The starting design is a 71-residue minibinder whose three helices are modelled against a DUF2505 domain-containing protein from Winkia. Nothing here comes from a lab measurement: both the structures and the effect of each change are computed.

Target sequence: MPRRFSEDPLKFELTITYPAPFAKTEEMLSNENFYRTRAKTIGVALEDIDLTCRSGRIQASSTVSVASGEAPAKIRRFIPDKLQVTVVEAWGPTSSGSRPGSLSVAVSGVPVMVSATSTLTEQSGQTKRVVEGEISVKIPFVGKMIEQKVSEQLGRAQAYEEKAAATYLAQ

Starting design: DDEDDERRMSRRIQRMIERLMRGELDRDEIERLIDLLEEYYDRFGDNNPEAFNREFKLAIAVVQAVYDDAD

Predicted complex (target, then binder):
Amino acid sequence: MPRRFSEDPLKFELTITYPAPFAKTEEMLSNENFYRTRAKTIGVALEDIDLTCRSGRIQASSTVSVASGEAPAKIRRFIPDKLQVTVVEAWGPTSSGSRPGSLSVAVSGVPVMVSATSTLTEQSGQTKRVVEGEISVKIPFVGKMIEQKVSEQLGRAQAYEEKAAATYLAQ
Amino acid sequence: DDEDDERRMSRRIQRMIERLMRGELDRDEIERLIDLLEEYYDRFGDNNPEAFNREFKLAIAVVQAVYDDAD
Repeated sequence: MPRRFSEDPLKFELTITYPAPFAKTEEMLSNENFYRTRAKTIGVALEDIDLTCRSGRIQASSTVSVASGEAPAKIRRFIPDKLQVTVVEAWGPTSSGSRPGSLSVAVSGVPVMVSATSTLTEQSGQTKRVVEGEISVKIPFVGKMIEQKVSEQLGRAQAYEEKAAATYLAQ
Repeated sequence: DDEDDERRMSRRIQRMIERLMRGELDRDEIERLIDLLEEYYDRFGDNNPEAFNREFKLAIAVVQAVYDDAD
């Protein structure tokens, strides 16, 4: 293992605002249709969803398939034709109007990971999800560059999440 | 020796990548970075597991994609 490629993961913070009160947002996060709506909003195929709601806890494991055909031609030779992205979102029990959680994202066939903690709280009749985490790309020399490019897309990820929530809630 | 040469070349590559991230390389300099990455692979690639070498070739491909977009 070359230690020359070992660097601290890129840290990030992201705030998502759900346009609903706390209880309604919690119901949304416990419903498979939200995750189907989110996949449609992003434009990716939802391959699997495993949702468990027990003892005040929510765990959603989503696997989406992203076609690599839009990647630059030179890169496509080194990645699968379809990238499977697994998103695991877990929420512990609500305590004093706050719900702690976690998020992990892994991409099959490439050494890309996101690991984060989340906090869900109500503010002004809406629900805020604060995500604090790290992006790790373990590709020689360019890992940090790719981490930065992924970080630059966090605003789009926030917008897709908020749009998916708005769409789900309008139904 | 070979370890010292690898470390020096690795640090040079890392510095060029940092400049690339800041938008401080022109197309000619990005092309030289690609050449340097290919030289690193040629000199030191056989000393690493096949999985590492596949990821390294992906690294070269990433920089090549950046070069193609630099207009």

All three binder helices meet target F141, through S10, I13, I17, L37, Y40 and F56. Helix 1 also sets L20 and M21 against target M145, while its E6 and R7 lie near target R4. Helix 3 runs from the target's P140 and V142 across to its I75 and F78, ending in a salt bridge from binder D68 to target K74. Each round makes one change to the parent sequence, the best design up to that point.

Is the A59→L variant a stronger or weaker binder than the starting design?

Prediction: Much weaker. Binder A59, in helix 3, rests its methyl group on target V142. With leucine there, the binder can no longer be placed reliably on the target. The likely reason is that the helix lies too close to V142 to admit a larger side chain, even a hydrophobic one.

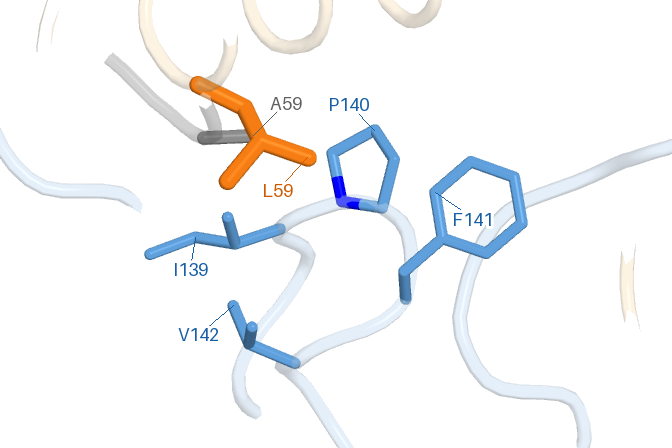
A59→L, with the old side chain in gray, the new one in orange and target I139, P140, F141 and V142 in blue. Dashes in these pictures mark polar contacts in a single prediction; some don't hold up in repeat predictions, and the text doesn't count them.

What effect does Y40→D have on the binder's affinity for the target?

Prediction: Affinity decreases sharply. Binder Y40 reaches from helix 2 to target F141, whereas the aspartate variant has no dependable binding arrangement. Trading an aromatic ring for a short, charged group probably uncovers part of F141 and puts a charge in nonpolar surroundings.

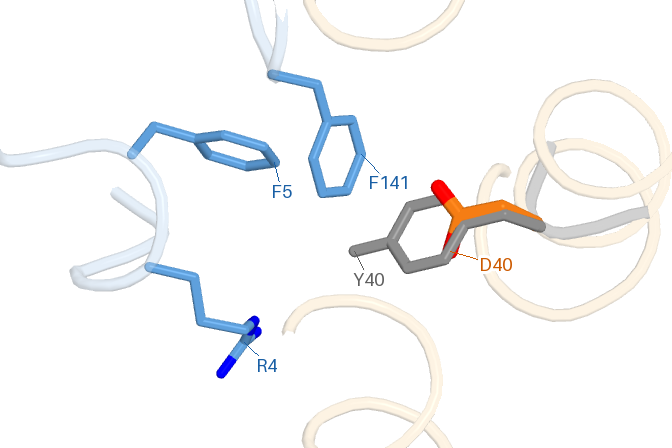
Y40→D, with the variant laid onto the earlier design's pose beside target R4, F5 and F141.

How does F56→Y change affinity for the target?

Prediction: Probably lowers it. Binder F56, in helix 3, lies against target P140 and F141, and tyrosine keeps the same partners, so the contacts alone do not explain the loss. The added hydroxyl may be costly to bury at this nonpolar spot.

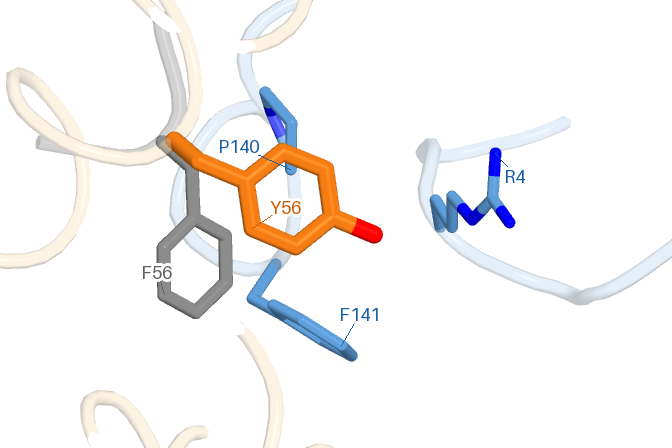
F56→Y with target R4, P140 and F141.

Does the L37→V variant retain less affinity for the target than the parent sequence?

Prediction: Yes, far less. Binder L37, in helix 2, touches target F141, but the shorter valine makes no lasting contact with the target. Binder S10 also leaves F141, while V66 settles against target M145 and D68 against target K74. The enclosure around F141 seems to loosen, and valine, which suits helices less well than leucine, may also unsettle the binder's own packing.

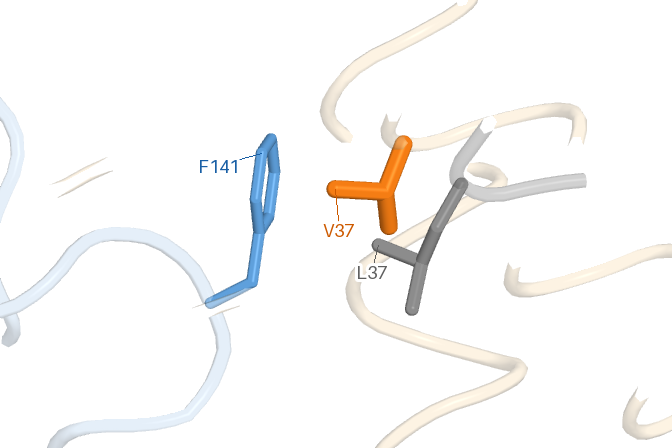
L37→V with target F141.

Is the A61→R variant a stronger or weaker binder than the parent sequence?

Prediction: Far weaker. Binder A61, in helix 3, nestles among target K74, I75 and F78. Arginine finds no stable partner, and the binder shifts, taking L37 and Y40 off target F141 and L58 off target F78. The long side chain probably cannot fit, and its positive charge near K74 may add to the cost.

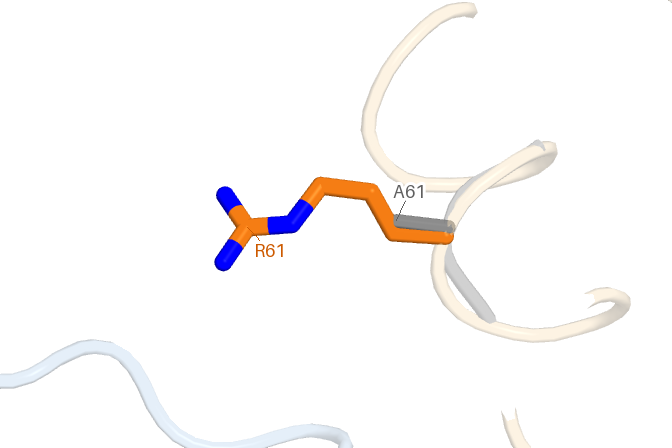
A61→R, with the old binder laid onto the new pose and no target residue near enough to draw.

What does V66→T do to the binder's affinity?

Prediction: Affinity decreases steeply. Binder V66, late in helix 3, only grazes target M145, yet the threonine variant yields no trustworthy placement on the target. So faint a contact hardly explains so large a loss. The two side chains are similar in shape, which suggests that a polar hydroxyl is unwelcome here, perhaps within the binder's own fold.

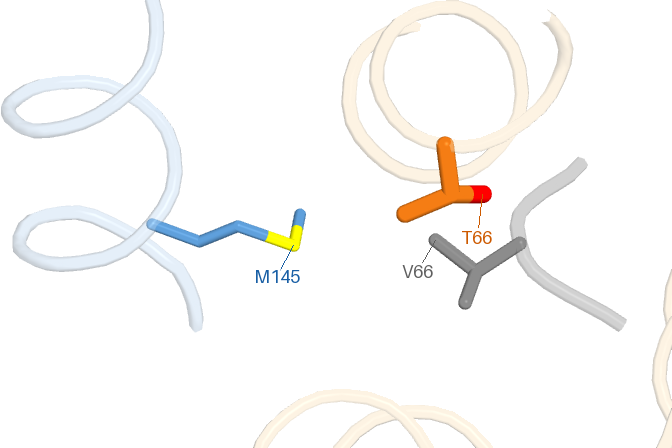
V66→T with target M145.

How does S10→M alter affinity for the target?

Prediction: Probably lowers it. Binder S10, in helix 1, sits against target F141. Methionine keeps that contact and also reaches target P2, so touching more of the target is no guarantee of improvement. Its bulk may crowd the other side chains around F141, though the contacts do not show this.

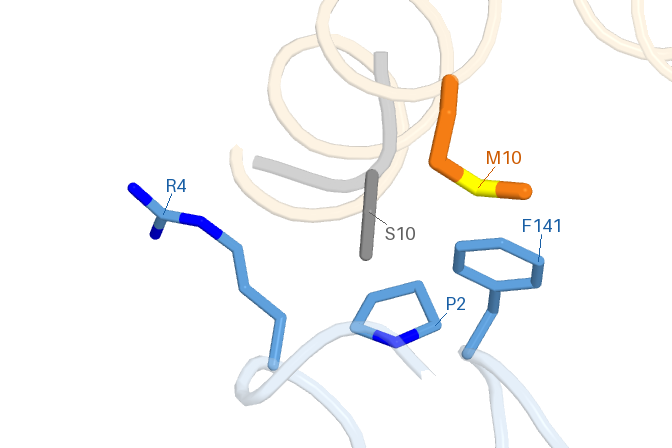
S10→M with target P2, R4 and F141.

Does the A61→L variant hold less affinity than the parent sequence?

Prediction: Yes, it holds less. Where alanine meets target K74, I75 and F78, leucine meets F78 and I79, and the binder moves. Its helix 2 brings D35 into a salt bridge with target K74, and E38 and Y41 onto target F78. Meanwhile binder L37 and Y40 leave target F141, and F56 leaves target P140. Leucine costs less than arginine, perhaps because it is nonpolar, but both displace the binder, pointing to size as the shared problem.

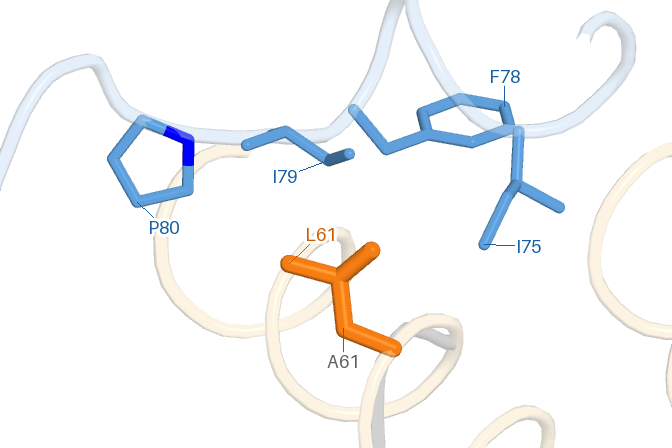
A61→L, with the old binder laid onto the new pose beside target I75, F78, I79 and P80.

Does the E6→D variant bind more strongly or more weakly than the parent sequence?

Prediction: Neither, it is about on par. Binder E6, in helix 1, forms a salt bridge with target R4, and the shorter aspartate preserves it. Binder Y40 gains a hydrogen bond to R4, F52 leans on R4 and E55 meets target P111, while L37 and Y40 lose target F141. These shifts may offset one another, and either acid appears to serve. The parent sequence keeps E6.

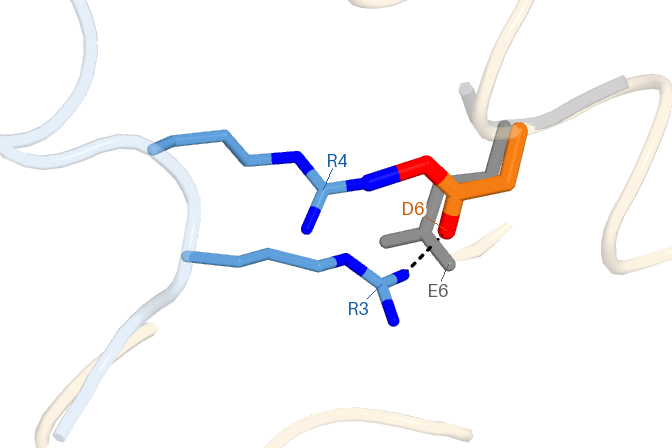
E6→D with target R3 and R4.

What effect does R7→D have on affinity for the target?

Prediction: Affinity increases. Binder R7, in helix 1, holds a positive charge close to target R4, which is also positive. Aspartate removes that pairing and touches target P2. Binder N48 now hydrogen bonds to R4, F52 rests against R4 and E55 reaches target P111, although L37 and Y40 lose target F141. Several of these shifts also accompany E6→D without benefit, so relief of charge repulsion is a likelier cause, perhaps helped by the N48 bond. R7→D is carried forward into the parent sequence.

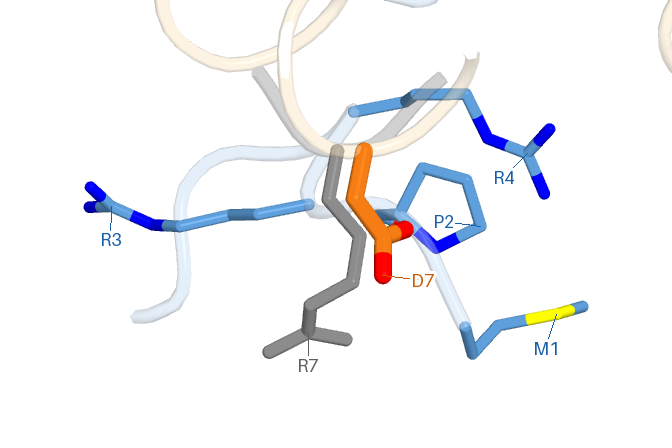
R7→D with target M1, P2, R3 and R4.

How does K57→P change the affinity of this new parent sequence?

Prediction: Probably lowers it a great deal. Binder K57 lies against target F78, as does the proline. Elsewhere, binder N48 loses its hydrogen bond to target R4 and F52 leaves target F5 and P140, though Y40 regains target F141. Proline lacks the backbone amide hydrogen that a helix needs, so it plausibly distorts helix 3 and misplaces the residues before it.

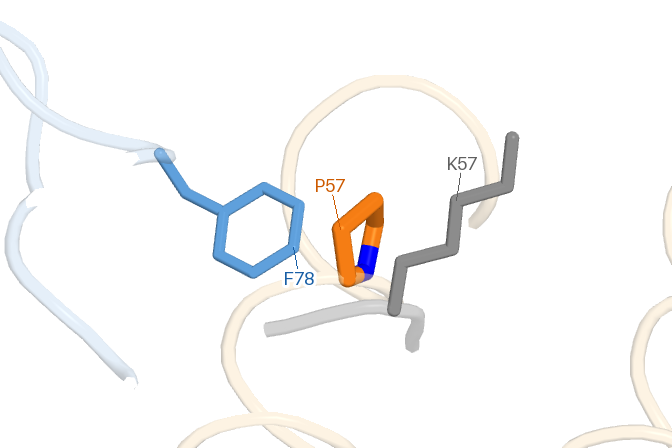
K57→P with target F78.

Does the V62→I variant retain less affinity than the parent sequence?

Prediction: No, it holds more. In the parent sequence, V62 of helix 3 touches target I75 and V142. Isoleucine keeps I75 and reaches I139 and I146 in place of V142. Its extra carbon seems to fill this hydrophobic hollow better while preserving valine's branched shape. V62→I joins R7→D in the parent sequence.

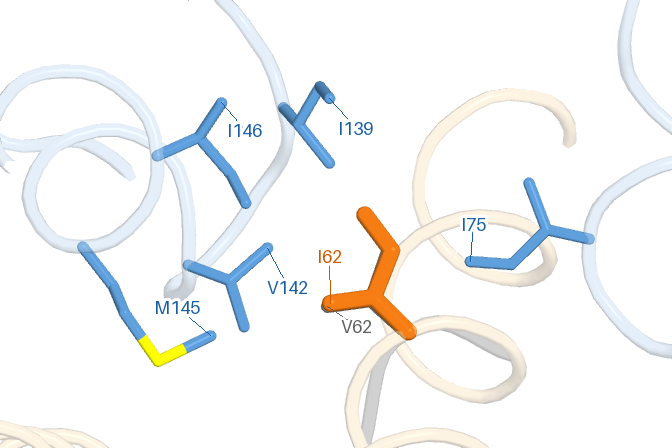
V62→I with target I75, I139, V142, M145 and I146.

Is the A51→D variant a stronger or weaker binder than the parent sequence?

Prediction: Weaker. Binder position 51, early in helix 3, makes no persistent target contact as either alanine or aspartate. Binder L37 regains target F141 and M21 loses target Q148, which offers no clear explanation. The effect may be indirect, through the binder's shape or charge.

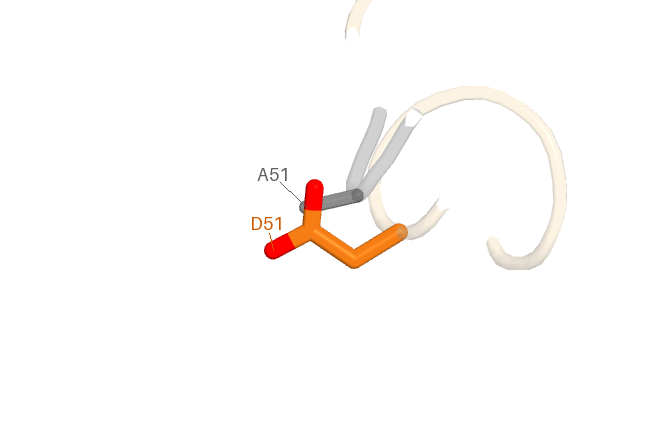
A51→D, with no target residue near enough to draw.

What does E55→Q do to affinity for the target?

Prediction: It has no discernible effect. Binder E55, in helix 3, rests on target P111 and P140, and glutamine does likewise. The contact with these prolines apparently depends more on side-chain shape than on charge. The change is not kept.

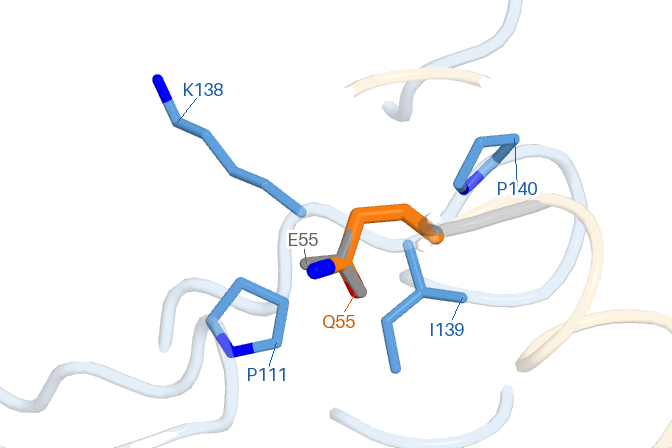
E55→Q with target P111, K138, I139 and P140.

How does F56→M change affinity for the target?

Prediction: Probably leaves it unchanged. Methionine covers target P140 and F141 as phenylalanine does, while binder S10 picks up target R4 and L37 picks up F141. Taken with the loss for tyrosine, tested on the starting design, this suggests that being nonpolar matters more here than being aromatic. The parent sequence keeps F56.

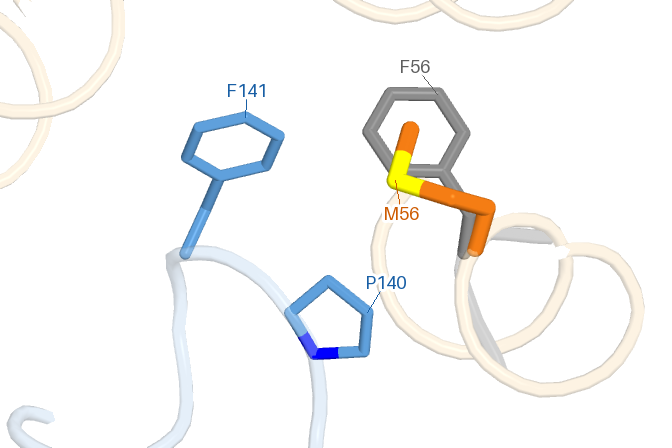
F56→M with target P140 and F141.

Which design comes out best overall?

The design carrying R7→D and V62→I is predicted to bind better than the start, and its interface is modelled with confidence.

Final design: DDEDDEDRMSRRIQRMIERLMRGELDRDEIERLIDLLEEYYDRFGDNNPEAFNREFKLAIAIVQAVYDDAD

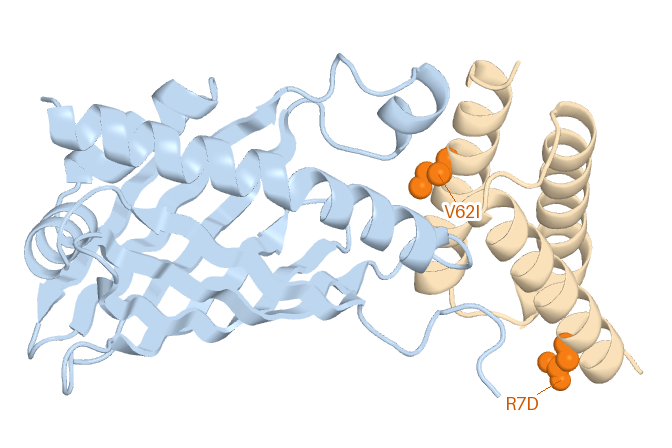
The whole final complex, with the target in pale blue, the binder in pale orange and the side chains from R7→D and V62→I as orange spheres.

What does this target want from a binder?

The predictions favor a close, largely nonpolar fit around target P140, F141 and V142. Binder S10, I13, Q14, I17, Y40 and F56 surround F141, and A59 sits on V142. Tyrosine is preferred to aspartate at position 40, and phenylalanine or methionine to tyrosine at 56, while 10 and 59 do better small. Over target I75, F78, I139 and I146, the favored pairing is a small alanine at binder 61 and a fuller isoleucine at 62, with L58 alongside. Binder L20 and M21 cover target M145.

At the edges, the predictions favor acidic side chains at binder 6 and 7, near the target's positively charged N-terminal stretch. The final model also pairs binder N48 with target R4 and D68 with target K74, and position 55 accepts glutamate or glutamine.

They argue against a positive charge beside target R4, added bulk at binder 10, 59 or 61, and proline within helix 3. They also favor keeping binder L37, A51 and V66, which appear to matter even with little direct contact in the final complex.